# Shaping a nanobody against a NUMOD4 domain-containing protein

The target is a NUMOD4 domain-containing protein from Klebsiella oxytoca.

Target sequence: MTDEIWLEIEGFEGRYEISNFGRVRSVGRFVNMMRRNGIIGKKWKKEKILKTHTWGAPYPGIVLLSDDMKRHRKAIHQLVAKAFLPNPMGYLIVDHIDSNSHNARVDNLRWCTAGQNIEFAYQSGNRKLGKEHHFAKLPRNESGFCQKE

Starting nanobody, numbered sequentially along the chain: EVQLVESGGGLVQPGGSLRLSCAASGVTFSNGPTGWFRQAPGKGREFVATHKDIGYGVRTNYADSVKGRFTISRDNAGNSVYLQMNSLRAEDTAVYYCLFFQYDPSNPGKVYSYWGQGTQVTVSS

Modelled complex:
């Protein structure tokens, strides 16, 4: 088993990190605070492991605050895959290899196309798909990471 | 077998410079993130710098404590990673470890991570 390794989350550098185990933490940092005299001071904000939530989705997620204080809902498995797994083909879907959508460890994730994701779900028994779905013509890319085994 | 050999550590005075090297052998794929971490006595291992290929370029990231002073780089073959450390301070004293991730694109879910044995950096008068 590898050690837990924390990498920065794109767009949230200096604020949040994602681990290869699927955990998110706020980075220890100084933050501005208003003092009584109106002068802006600094306070140390301690590093903290953040709680994830499902909110009715089949996989865990989290809300991250960007520098402009906007709230961004993120799927944990997407954060892990973006930080740790190369994606030169620009695939948009992250599949759970063991079909357990709560297991966002990097060794359980792969980038894939929508067609491949549907096929993997059928093979694992998570979803019953007709063979008509299997006959749909999709462009095949022999260099993608999420290819048939 | 993958082996990582770190070098370039040593004793240096405050304000000095060191260049750490990490040579990887037995690496089949050089397509995952690499980086440097450090561990001071009595503390956990902390992030220093990363270098990763994001598919259309290279991205480097640094801990706030080292930004502007440290620079990570990787050779063209991707088998060696470097950390140029300038303007060193006493608080940079630690054992420095390199990290390689290796991802096999023909075998999804096979992600390997490797640590070096560490090299000591001591910043002292």
């Amino acid at each position: 088993m590898t050690d837990e390794i924390w990498l920065e989350i794109e767009g949230f550098e200096g604020r949040y990190e994602i681990s290869n185990f699927g955990r998110v933490r706020s980075v220890g940092r100084f933050v501005n605070m208003m003092r009584r005299n109106g002068i802006i001071g600094k306070k140390w904000k301690k590093e903290k492991i953040l709680k994830t939530h499902t909110w009715g989705a089949p996989y865990p997620g989290i809300v991250l605050l960007s520098d402009d204080m906007k709230r961004h809902r993120k799927a944990i498995h997407q954060l892990v895959a973006k930080a740790f797994l190369p994606n030169p083909m620009g695939y948009l879907i992250v599949d759970h290899i063991d079909s357990n959508s709560h297991n966002a460890r990097v060794d359980n994730l792969r980038w894939c196309t929508a067609g491949q994701n549907i096929e993997f779900a059928y093979q694992s028994g998570n979803r019953k798909l007709g063979k008509e779905h299997h006959f749909a013509k999709l462009p095949r890319n022999e260099s993608g990471f999420c290819q048939k085994e | 077998e993958v082996q990582l050999v770190e070098s370039g550590g040593g004793l240096v005075q405050p304000g000095g410079s060191l260049r750490l090297s990490c040579a990887a052998s037995g690496v089949t794929f050089s397509n995952g993130p690499t980086g440097w971490f450090r561990q001071a006595p009595g503390k956990g291992r902390e992030f220093v710098a990363t270098h990763k290929d994001i598919g259309y370029g290279v991205r480097t990231n640094y801990a706030d404590s080292v930004k502007g002073r440290f620079t990570i780089s990787r050779d063209n073959a991707g088998n060696s990673v470097y950390l140029q450390m300038n303007s060193l301070r006493a608080e940079d004293t630690a054992v420095y470890y390199c990290l390689f991730f290796q991802y096999d694109p023909s075998n999804p879910g096979k992600v390997y991570s490797y640590w070096g044995q560490g090299t000591q950096v001591t910043v002292s008068s």

All structures and binding outcomes here are computed predictions, with no experimental measurements behind them.

## Thr50→Gly and Tyr103→Phe

With Thr50→Gly in the binder's CDR2 and Tyr103→Phe in CDR3, predicted binding is weaker. One edit removes a side chain and the other a hydroxyl group. Neither the starting design nor the mutant can be placed reliably on the target, so contacts offer no explanation. The starting design remains the baseline.

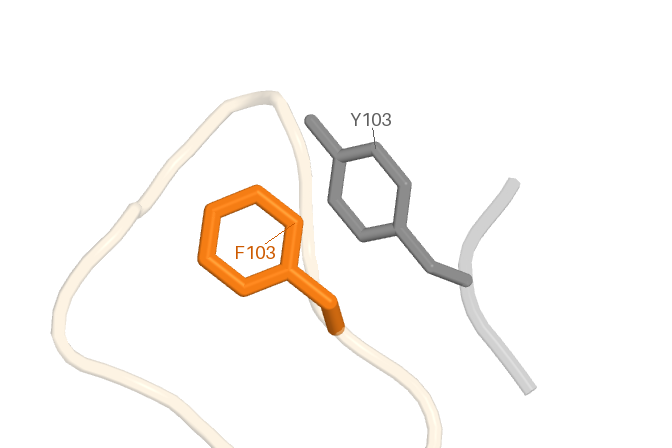
Tyr103→Phe, with the old binder laid onto the new pose and no target residue near enough to draw; close-ups show old side chains gray, new ones orange and target residues blue. These views use one predicted model apiece and draw its polar contacts as dashes; the text counts only contacts that most of the models share.

## Tyr103→Arg

Tyr103→Arg on its own is expected to reduce affinity. An aromatic ring in CDR3 gives way to a flexible, positively charged side chain. The binding geometry is still uncertain, and the edit is dropped.

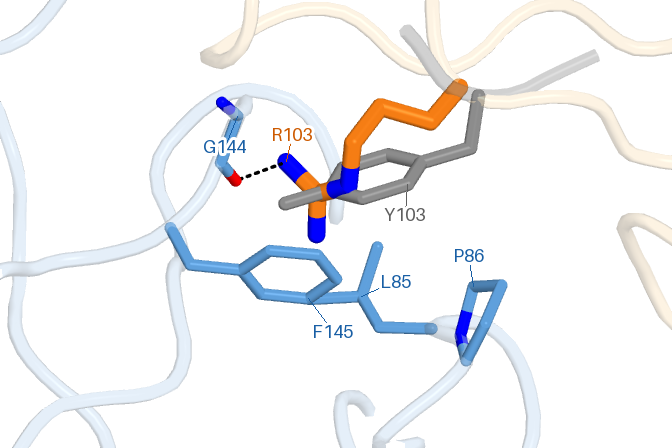
Tyr103→Arg with target Leu85, Pro86, Gly144 and Phe145.

## Asn31→Leu and Leu99→Val

Pairing Asn31→Leu with Leu99→Val gives a predicted loss. CDR1 trades a polar amide for a hydrocarbon, while a CDR3 side chain shortens. Without a dependable pose, the cause is unclear, and neither edit is kept.

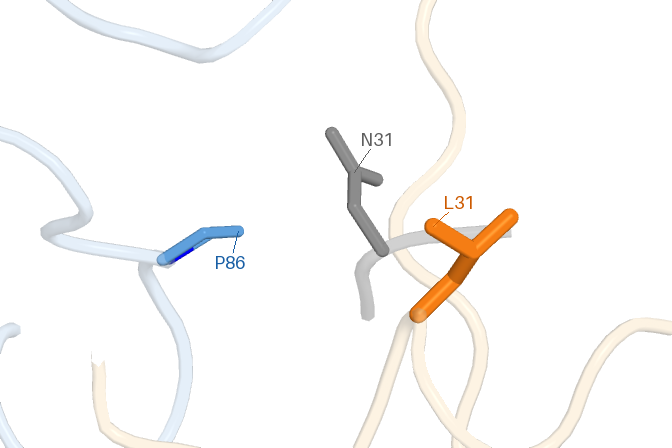
Asn31→Leu with target Pro86.

## Pro33→Glu

The modelled interaction gets weaker with Pro33→Glu in CDR1. Glutamate lifts proline's constraint on the backbone and adds a negative charge, but the complex is too uncertain to show which matters. The baseline stands.

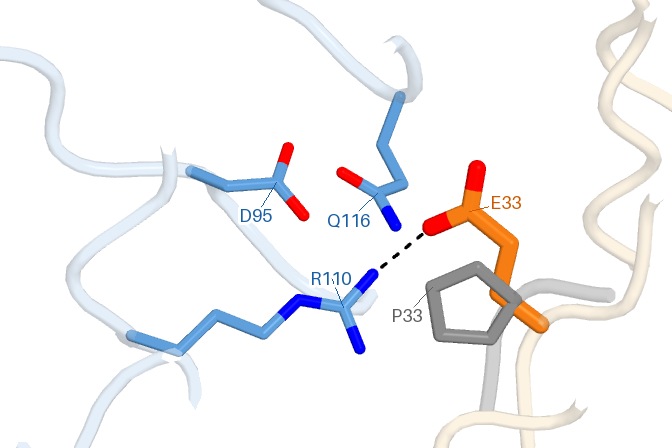
Pro33→Glu with target Asp95, Arg110 and Gln116, the old binder laid onto the new pose.

## Thr50→Val and Leu99→Ile

Thr50→Val in CDR2 and Leu99→Ile in CDR3 are together predicted to diminish binding. Both roughly preserve size, one removing a hydroxyl and the other moving a branch point. No trustworthy contacts are available to interpret, and the pair is discarded.

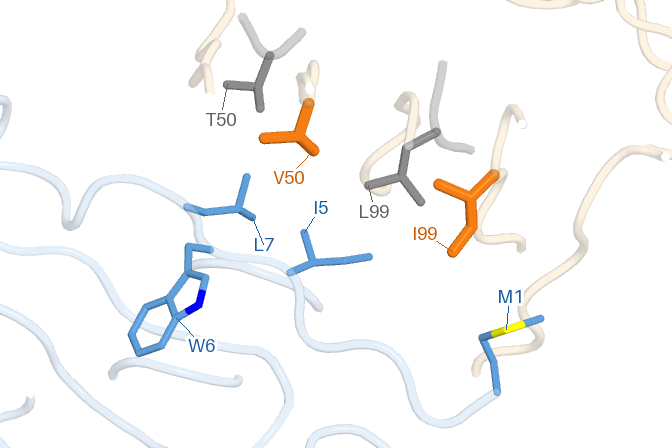
Thr50→Val and Leu99→Ile with target Met1, Ile5, Trp6 and Leu7.

## Leu99→Met and Gly109→Asn

For the CDR3 mutant carrying Leu99→Met and Gly109→Asn, predicted binding is weaker. Methionine is more flexible than leucine, whereas asparagine allows less backbone freedom than glycine. The pose is unresolved, leaving the loss unexplained and the baseline unchanged.

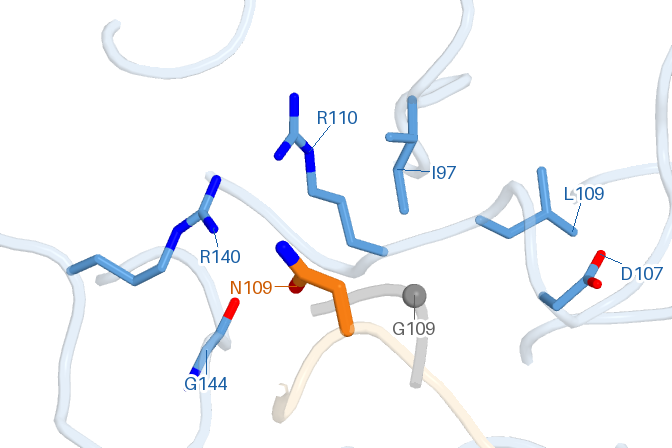
Gly109→Asn with target Ile97, Asp107, Leu109 and Arg110.

## Phe101→Leu

Phe101→Leu in CDR3 is expected to enhance affinity. The nanobody now takes a well-defined position, with Leu101 resting against Phe84 in a target helix. Leucine keeps the site hydrophobic while shedding bulk, so it may fit beside the target's ring where a rigid phenylalanine could not. This mutant becomes the baseline.

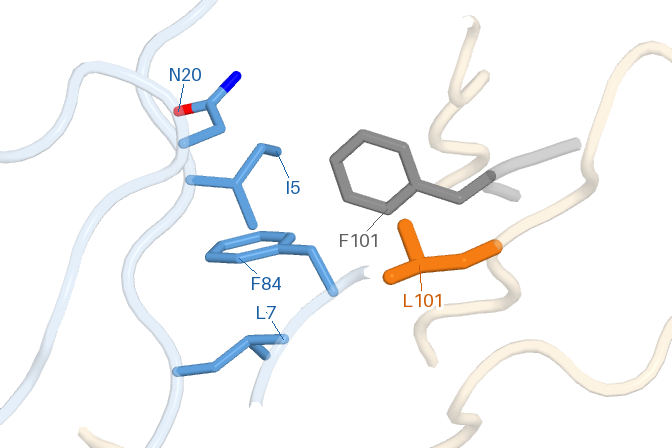
Phe101→Leu with target Ile5, Leu7, Asn20 and Phe84.

## Pro33→Leu and Ile54→Glu

Combining Pro33→Leu in CDR1 with Ile54→Glu in CDR2 brings a large predicted gain. Pro33 only grazes target Leu7, Ala83 and Phe84, whereas Leu33 packs against Phe84. Position 54 stays peripheral: isoleucine brushes target Asn87, and glutamate brushes Asn87 and Pro88.

The pose also shifts. Binder Phe37, in the framework, settles on target Ile5, while binder Phe47 and Thr50 meet target Leu7. In exchange, binder Asn31 leaves target Pro86, and target Glu8 loses its hydrogen bond to binder Thr50 and its salt bridge to binder Lys52. Burying more hydrophobic surface plausibly outweighs those losses, though neither edit can be credited separately. Both join the baseline.

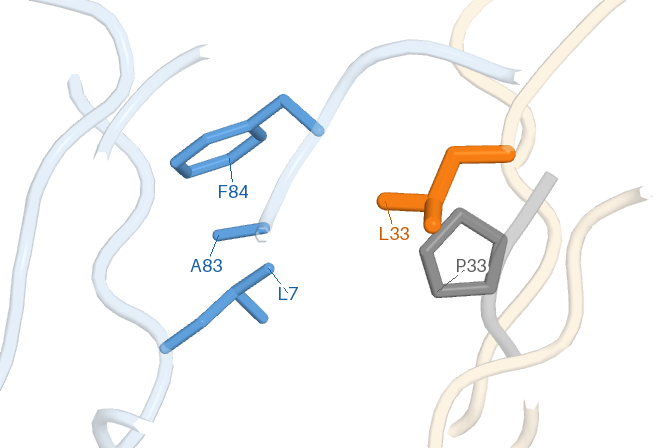
Pro33→Leu with target Leu7, Ala83 and Phe84.

## Asp53→Arg and Ser113→Thr

The modelled interaction gets much weaker with Asp53→Arg in CDR2 and Ser113→Thr in CDR3. Arg53 retains the backbone hydrogen bond to target Asn87 and the packing against Pro88, and Thr113, like serine, only skims the target's N-terminal region. Binder Tyr56, however, loses its backbone hydrogen bond to target Pro88 and its contact with Met89. An indirect disturbance of CDR2 may therefore be responsible. Both edits are dropped.

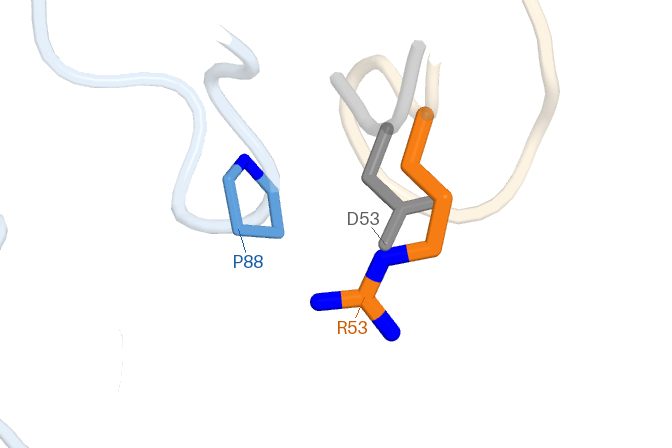
Asp53→Arg with target Pro88.

## Gly32→Asp

Gly32→Asp in CDR1 is predicted to diminish binding sharply. Aspartate packs against target Pro86, which glycine scarcely reaches, and binder Pro105 gains contact with target Ser143. Yet binder Phe37, Phe47 and Thr50 lose their packing on target Ile5 and Leu7. A side chain here may lever the nanobody away from that strand, making a local contact at the expense of a broader patch. The baseline keeps glycine.

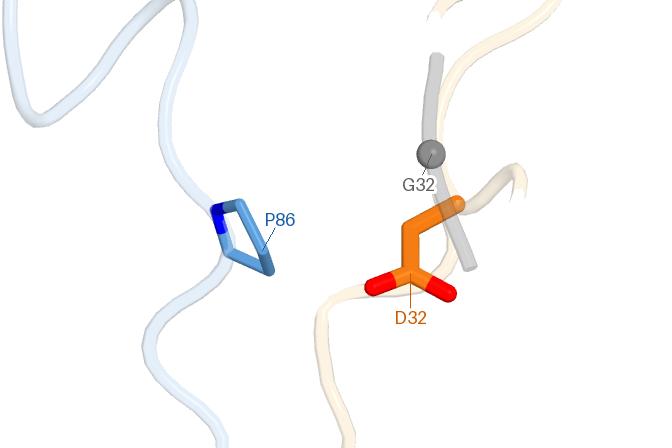
Gly32→Asp with target Pro86, the old binder laid onto the new pose.

## Arg59→Gly and Val111→Leu

Arg59→Gly in CDR2 and Val111→Leu in CDR3 produce a large predicted loss. Removing arginine abolishes a salt bridge to target Glu10, while position 111 moves from target Asp107 to Met1, Phe84 and Val106.

The nanobody shifts, with its Lys43 against target Trp44, its Arg45 backbone hydrogen-bonded to target Arg25 and its Thr50 hydrogen-bonded to target Glu8. Binder Phe37, Phe47 and Thr50 again give up target Ile5 and Leu7. The new contacts apparently cannot replace that packing and the salt bridge, and the baseline stands.

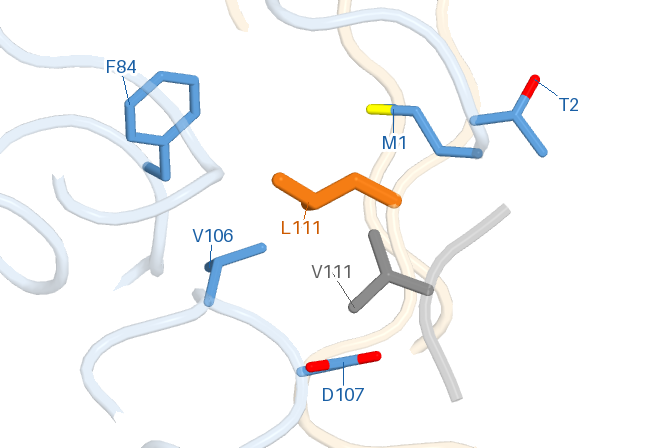
Val111→Leu with target Met1, Thr2, Phe84, Val106 and Asp107.

## Gly32→Phe and Asp53→Met

Together, Gly32→Phe and Asp53→Met are expected to reduce affinity greatly. Phe32 extends glycine's faint contact into packing on target Phe84 and Pro86, but Met53 loses aspartate's hold on target Asn87 and Pro88. Binder Arg59 and Ser113 gain packing on target Glu10 and Met1, respectively, while binder Phe37, Phe47 and Thr50 lose theirs on the Ile5 and Leu7 patch of the target.

The resemblance to Gly32→Asp suggests that bulk at position 32 is costly whether charged or aromatic, although Met53 may contribute. Neither edit is kept.

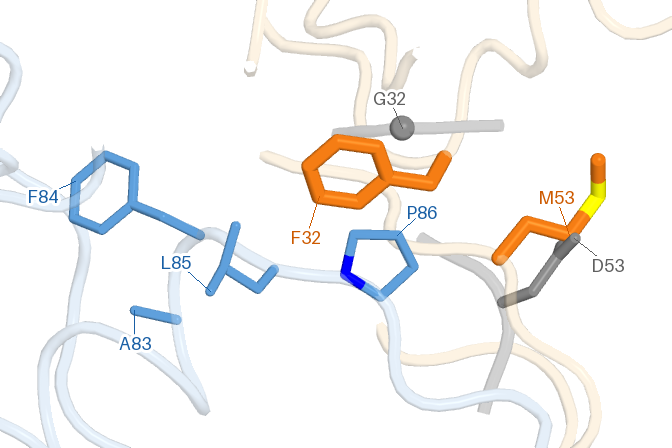
Gly32→Phe and Asp53→Met with target Ala83, Phe84, Leu85 and Pro86, the old binder laid onto the new pose.

## Asp53→Phe and Tyr103→Phe

Predicted binding is essentially unchanged by Asp53→Phe with Tyr103→Phe. Phe53 loses the packing on target Pro88 but preserves the hydrogen bond to Asn87, which uses only backbone atoms. Phe103 stays against target Leu85, Pro86 and Val106, giving up tyrosine's hydrogen bond to the target Phe84 backbone and its packing on Phe84 and Phe145. The hydroxyl seems dispensable in this setting. The baseline stays as it is.

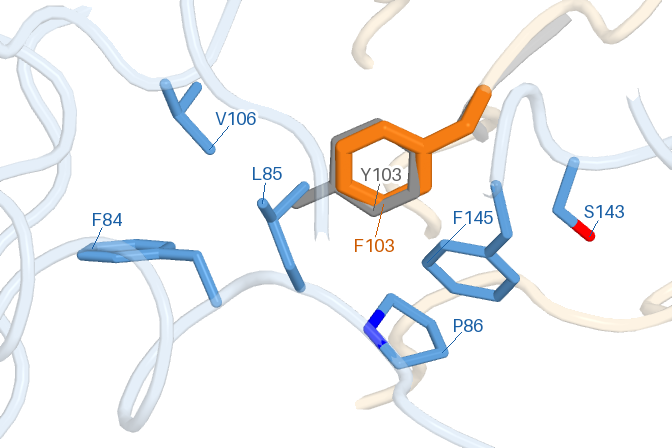
Tyr103→Phe with target Phe84, Leu85, Pro86, Val106 and Phe145.

## Asn31→Thr and Tyr103→His

Asn31→Thr and Tyr103→His leave the modelled interaction about as strong as before. Thr31 lightly touches target Pro86, where asparagine has no persistent contact. Of tyrosine's interactions, the smaller His103 keeps only the packing on target Leu85. Elsewhere, binder Val111 gains target Val106 and binder Leu101 loses target Ile5. The even result suggests that much of Tyr103's packing is replaceable. Neither edit is carried forward.

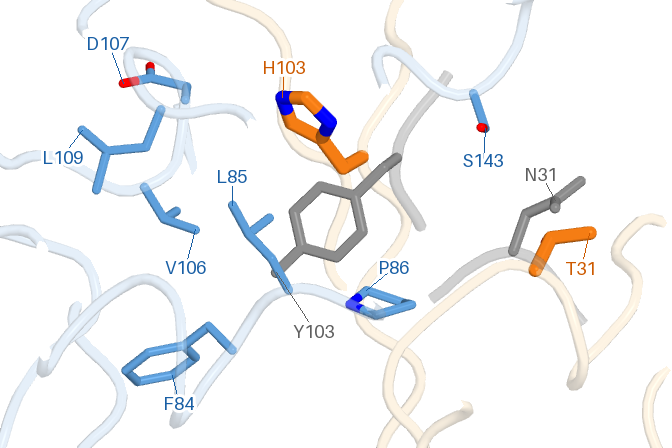
Tyr103→His and Asn31→Thr with target Phe84, Leu85, Pro86 and Val106.

## Glu54→Leu and Leu101→Ile

With Glu54→Leu and Leu101→Ile, predicted binding is far weaker. Position 54 remains marginal, now grazing target Lys82 and Asn87. Ile101 keeps target Phe84 but misses Ile5, which leucine reaches in the baseline. Binder Lys52 also loses its hydrogen bond and packing with target Leu85, and binder Asp53 its backbone bond to target Asn87.

Since the preceding mutant loses the same Ile5 contact at no net cost, the loosened CDR2 is the likelier explanation, though either edit could cause it. Both are discarded.

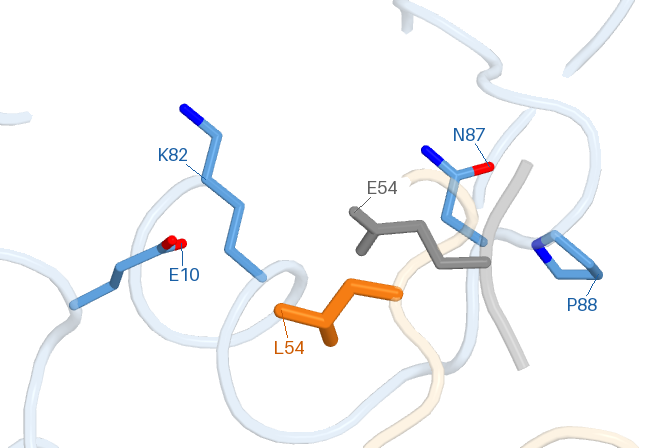
Glu54→Leu with target Glu10, Lys82, Asn87 and Pro88.

## Asp53→Asn and Glu54→Gly

The neighboring edits Asp53→Asn and Glu54→Gly are predicted to diminish binding severely. In the baseline these positions lie along target Asn87 and Pro88, but the mutant has no reliable placement. Removing two negative charges or making CDR2 more flexible could be responsible; contacts cannot settle the matter. The baseline keeps both acidic residues.

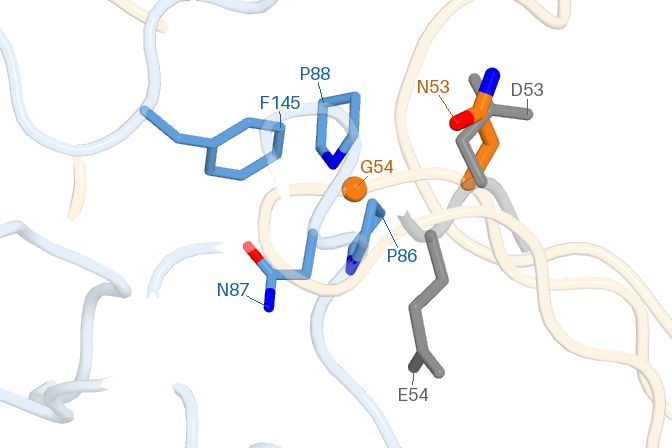
Asp53→Asn and Glu54→Gly with target Pro86, Asn87, Pro88 and Phe145, the mutant laid onto the earlier design's pose.

## Tyr103→Leu and Ser113→Tyr

Expected affinity holds roughly steady with Tyr103→Leu and Ser113→Tyr. Leu103 retains target Leu85 and Pro86 but loses tyrosine's other contacts. Where serine only brushes target Met1 and Asp3, Tyr113 lies against target Thr2 and Ile5 and hydrogen-bonds to Asn20. Binder Leu101 meanwhile loses target Ile5. These gains and losses may cancel, and the baseline is retained.

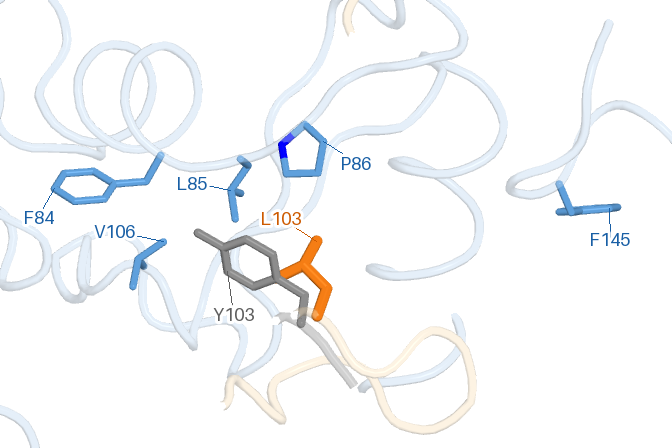
Tyr103→Leu with target Phe84, Leu85, Pro86, Val106 and Phe145.

## Tyr103→Arg and Val111→Ile

Tyr103→Arg together with Val111→Ile is predicted to boost binding. Arg103 exchanges tyrosine's contacts for hydrogen bonds to the backbone of target Asp107 and Leu109, a role suited to its long reach and multiple donors. Ile111 keeps valine's packing on target Asp107, adds Val106 and makes a backbone hydrogen bond to target Thr2.

Tyr103→Arg alone gives a predicted loss in the starting design, so its value may depend on an established pose, or Ile111 may supply the gain. Both edits enter the baseline.

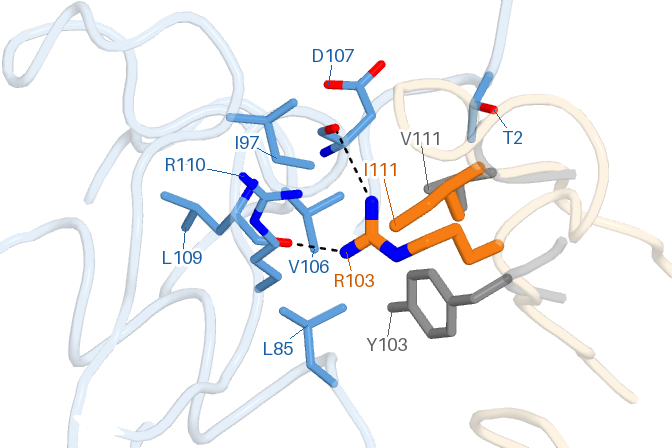
Tyr103→Arg and Val111→Ile with target Thr2, Leu85, Val106, Asp107 and Leu109.

## The resulting design

The best design carries Pro33→Leu, Ile54→Glu, Phe101→Leu, Tyr103→Arg and Val111→Ile, and its predicted binding is far stronger than that of the starting nanobody.

Final sequence: EVQLVESGGGLVQPGGSLRLSCAASGVTFSNGLTGWFRQAPGKGREFVATHKDEGYGVRTNYADSVKGRFTISRDNAGNSVYLQMNSLRAEDTAVYYCLFLQRDPSNPGKIYSYWGQGTQVTVSS

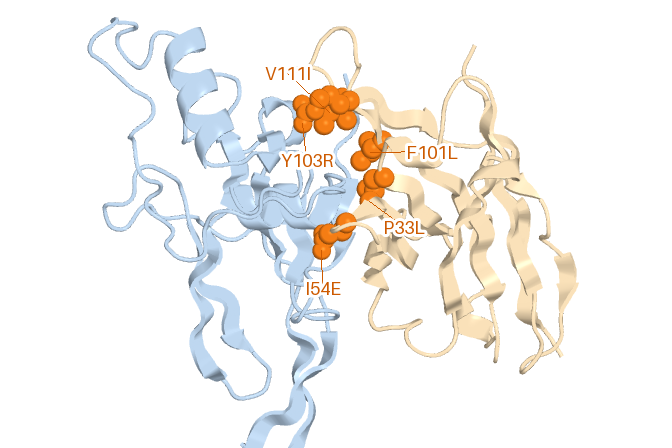
The whole final complex, with the target pale blue, the binder pale orange and side chains that differ from the start as orange spheres.

## What this target wants from a binder

The predictions favor hydrophobic coverage of target Ile5, Leu7 and Phe84. Leucines at binder positions 33 and 101 meet the Phe84 ring, while binder Phe37, Phe47, Thr50, Leu99, Leu101 and Trp115 cover the strand bearing Ile5 and Leu7.

They also favor a CDR2 fastened along the target loop from Leu85 to Met89. Binder Lys52 bonds to the backbone of target Lys82 and Leu85, and binder Asp53, Gly55 and Tyr56 pair their backbones with target Asn87 and Pro88. Basic side chains at binder positions 59 and 67 complement target Glu10 and Glu13. In CDR3, the preferred combination is a long hydrogen-bond donor, Arg103, with a branched hydrophobe, Ile111, although position 103 accepts several side chains once the pose is established.

The computed results argue against adding bulk at binder Gly32 and, less directly because the edits come in pairs, against giving up Glu54 or Arg59. Above all, they disfavor new local contacts that come at the cost of the hydrophobic strand packing or CDR2's backbone hydrogen bonds.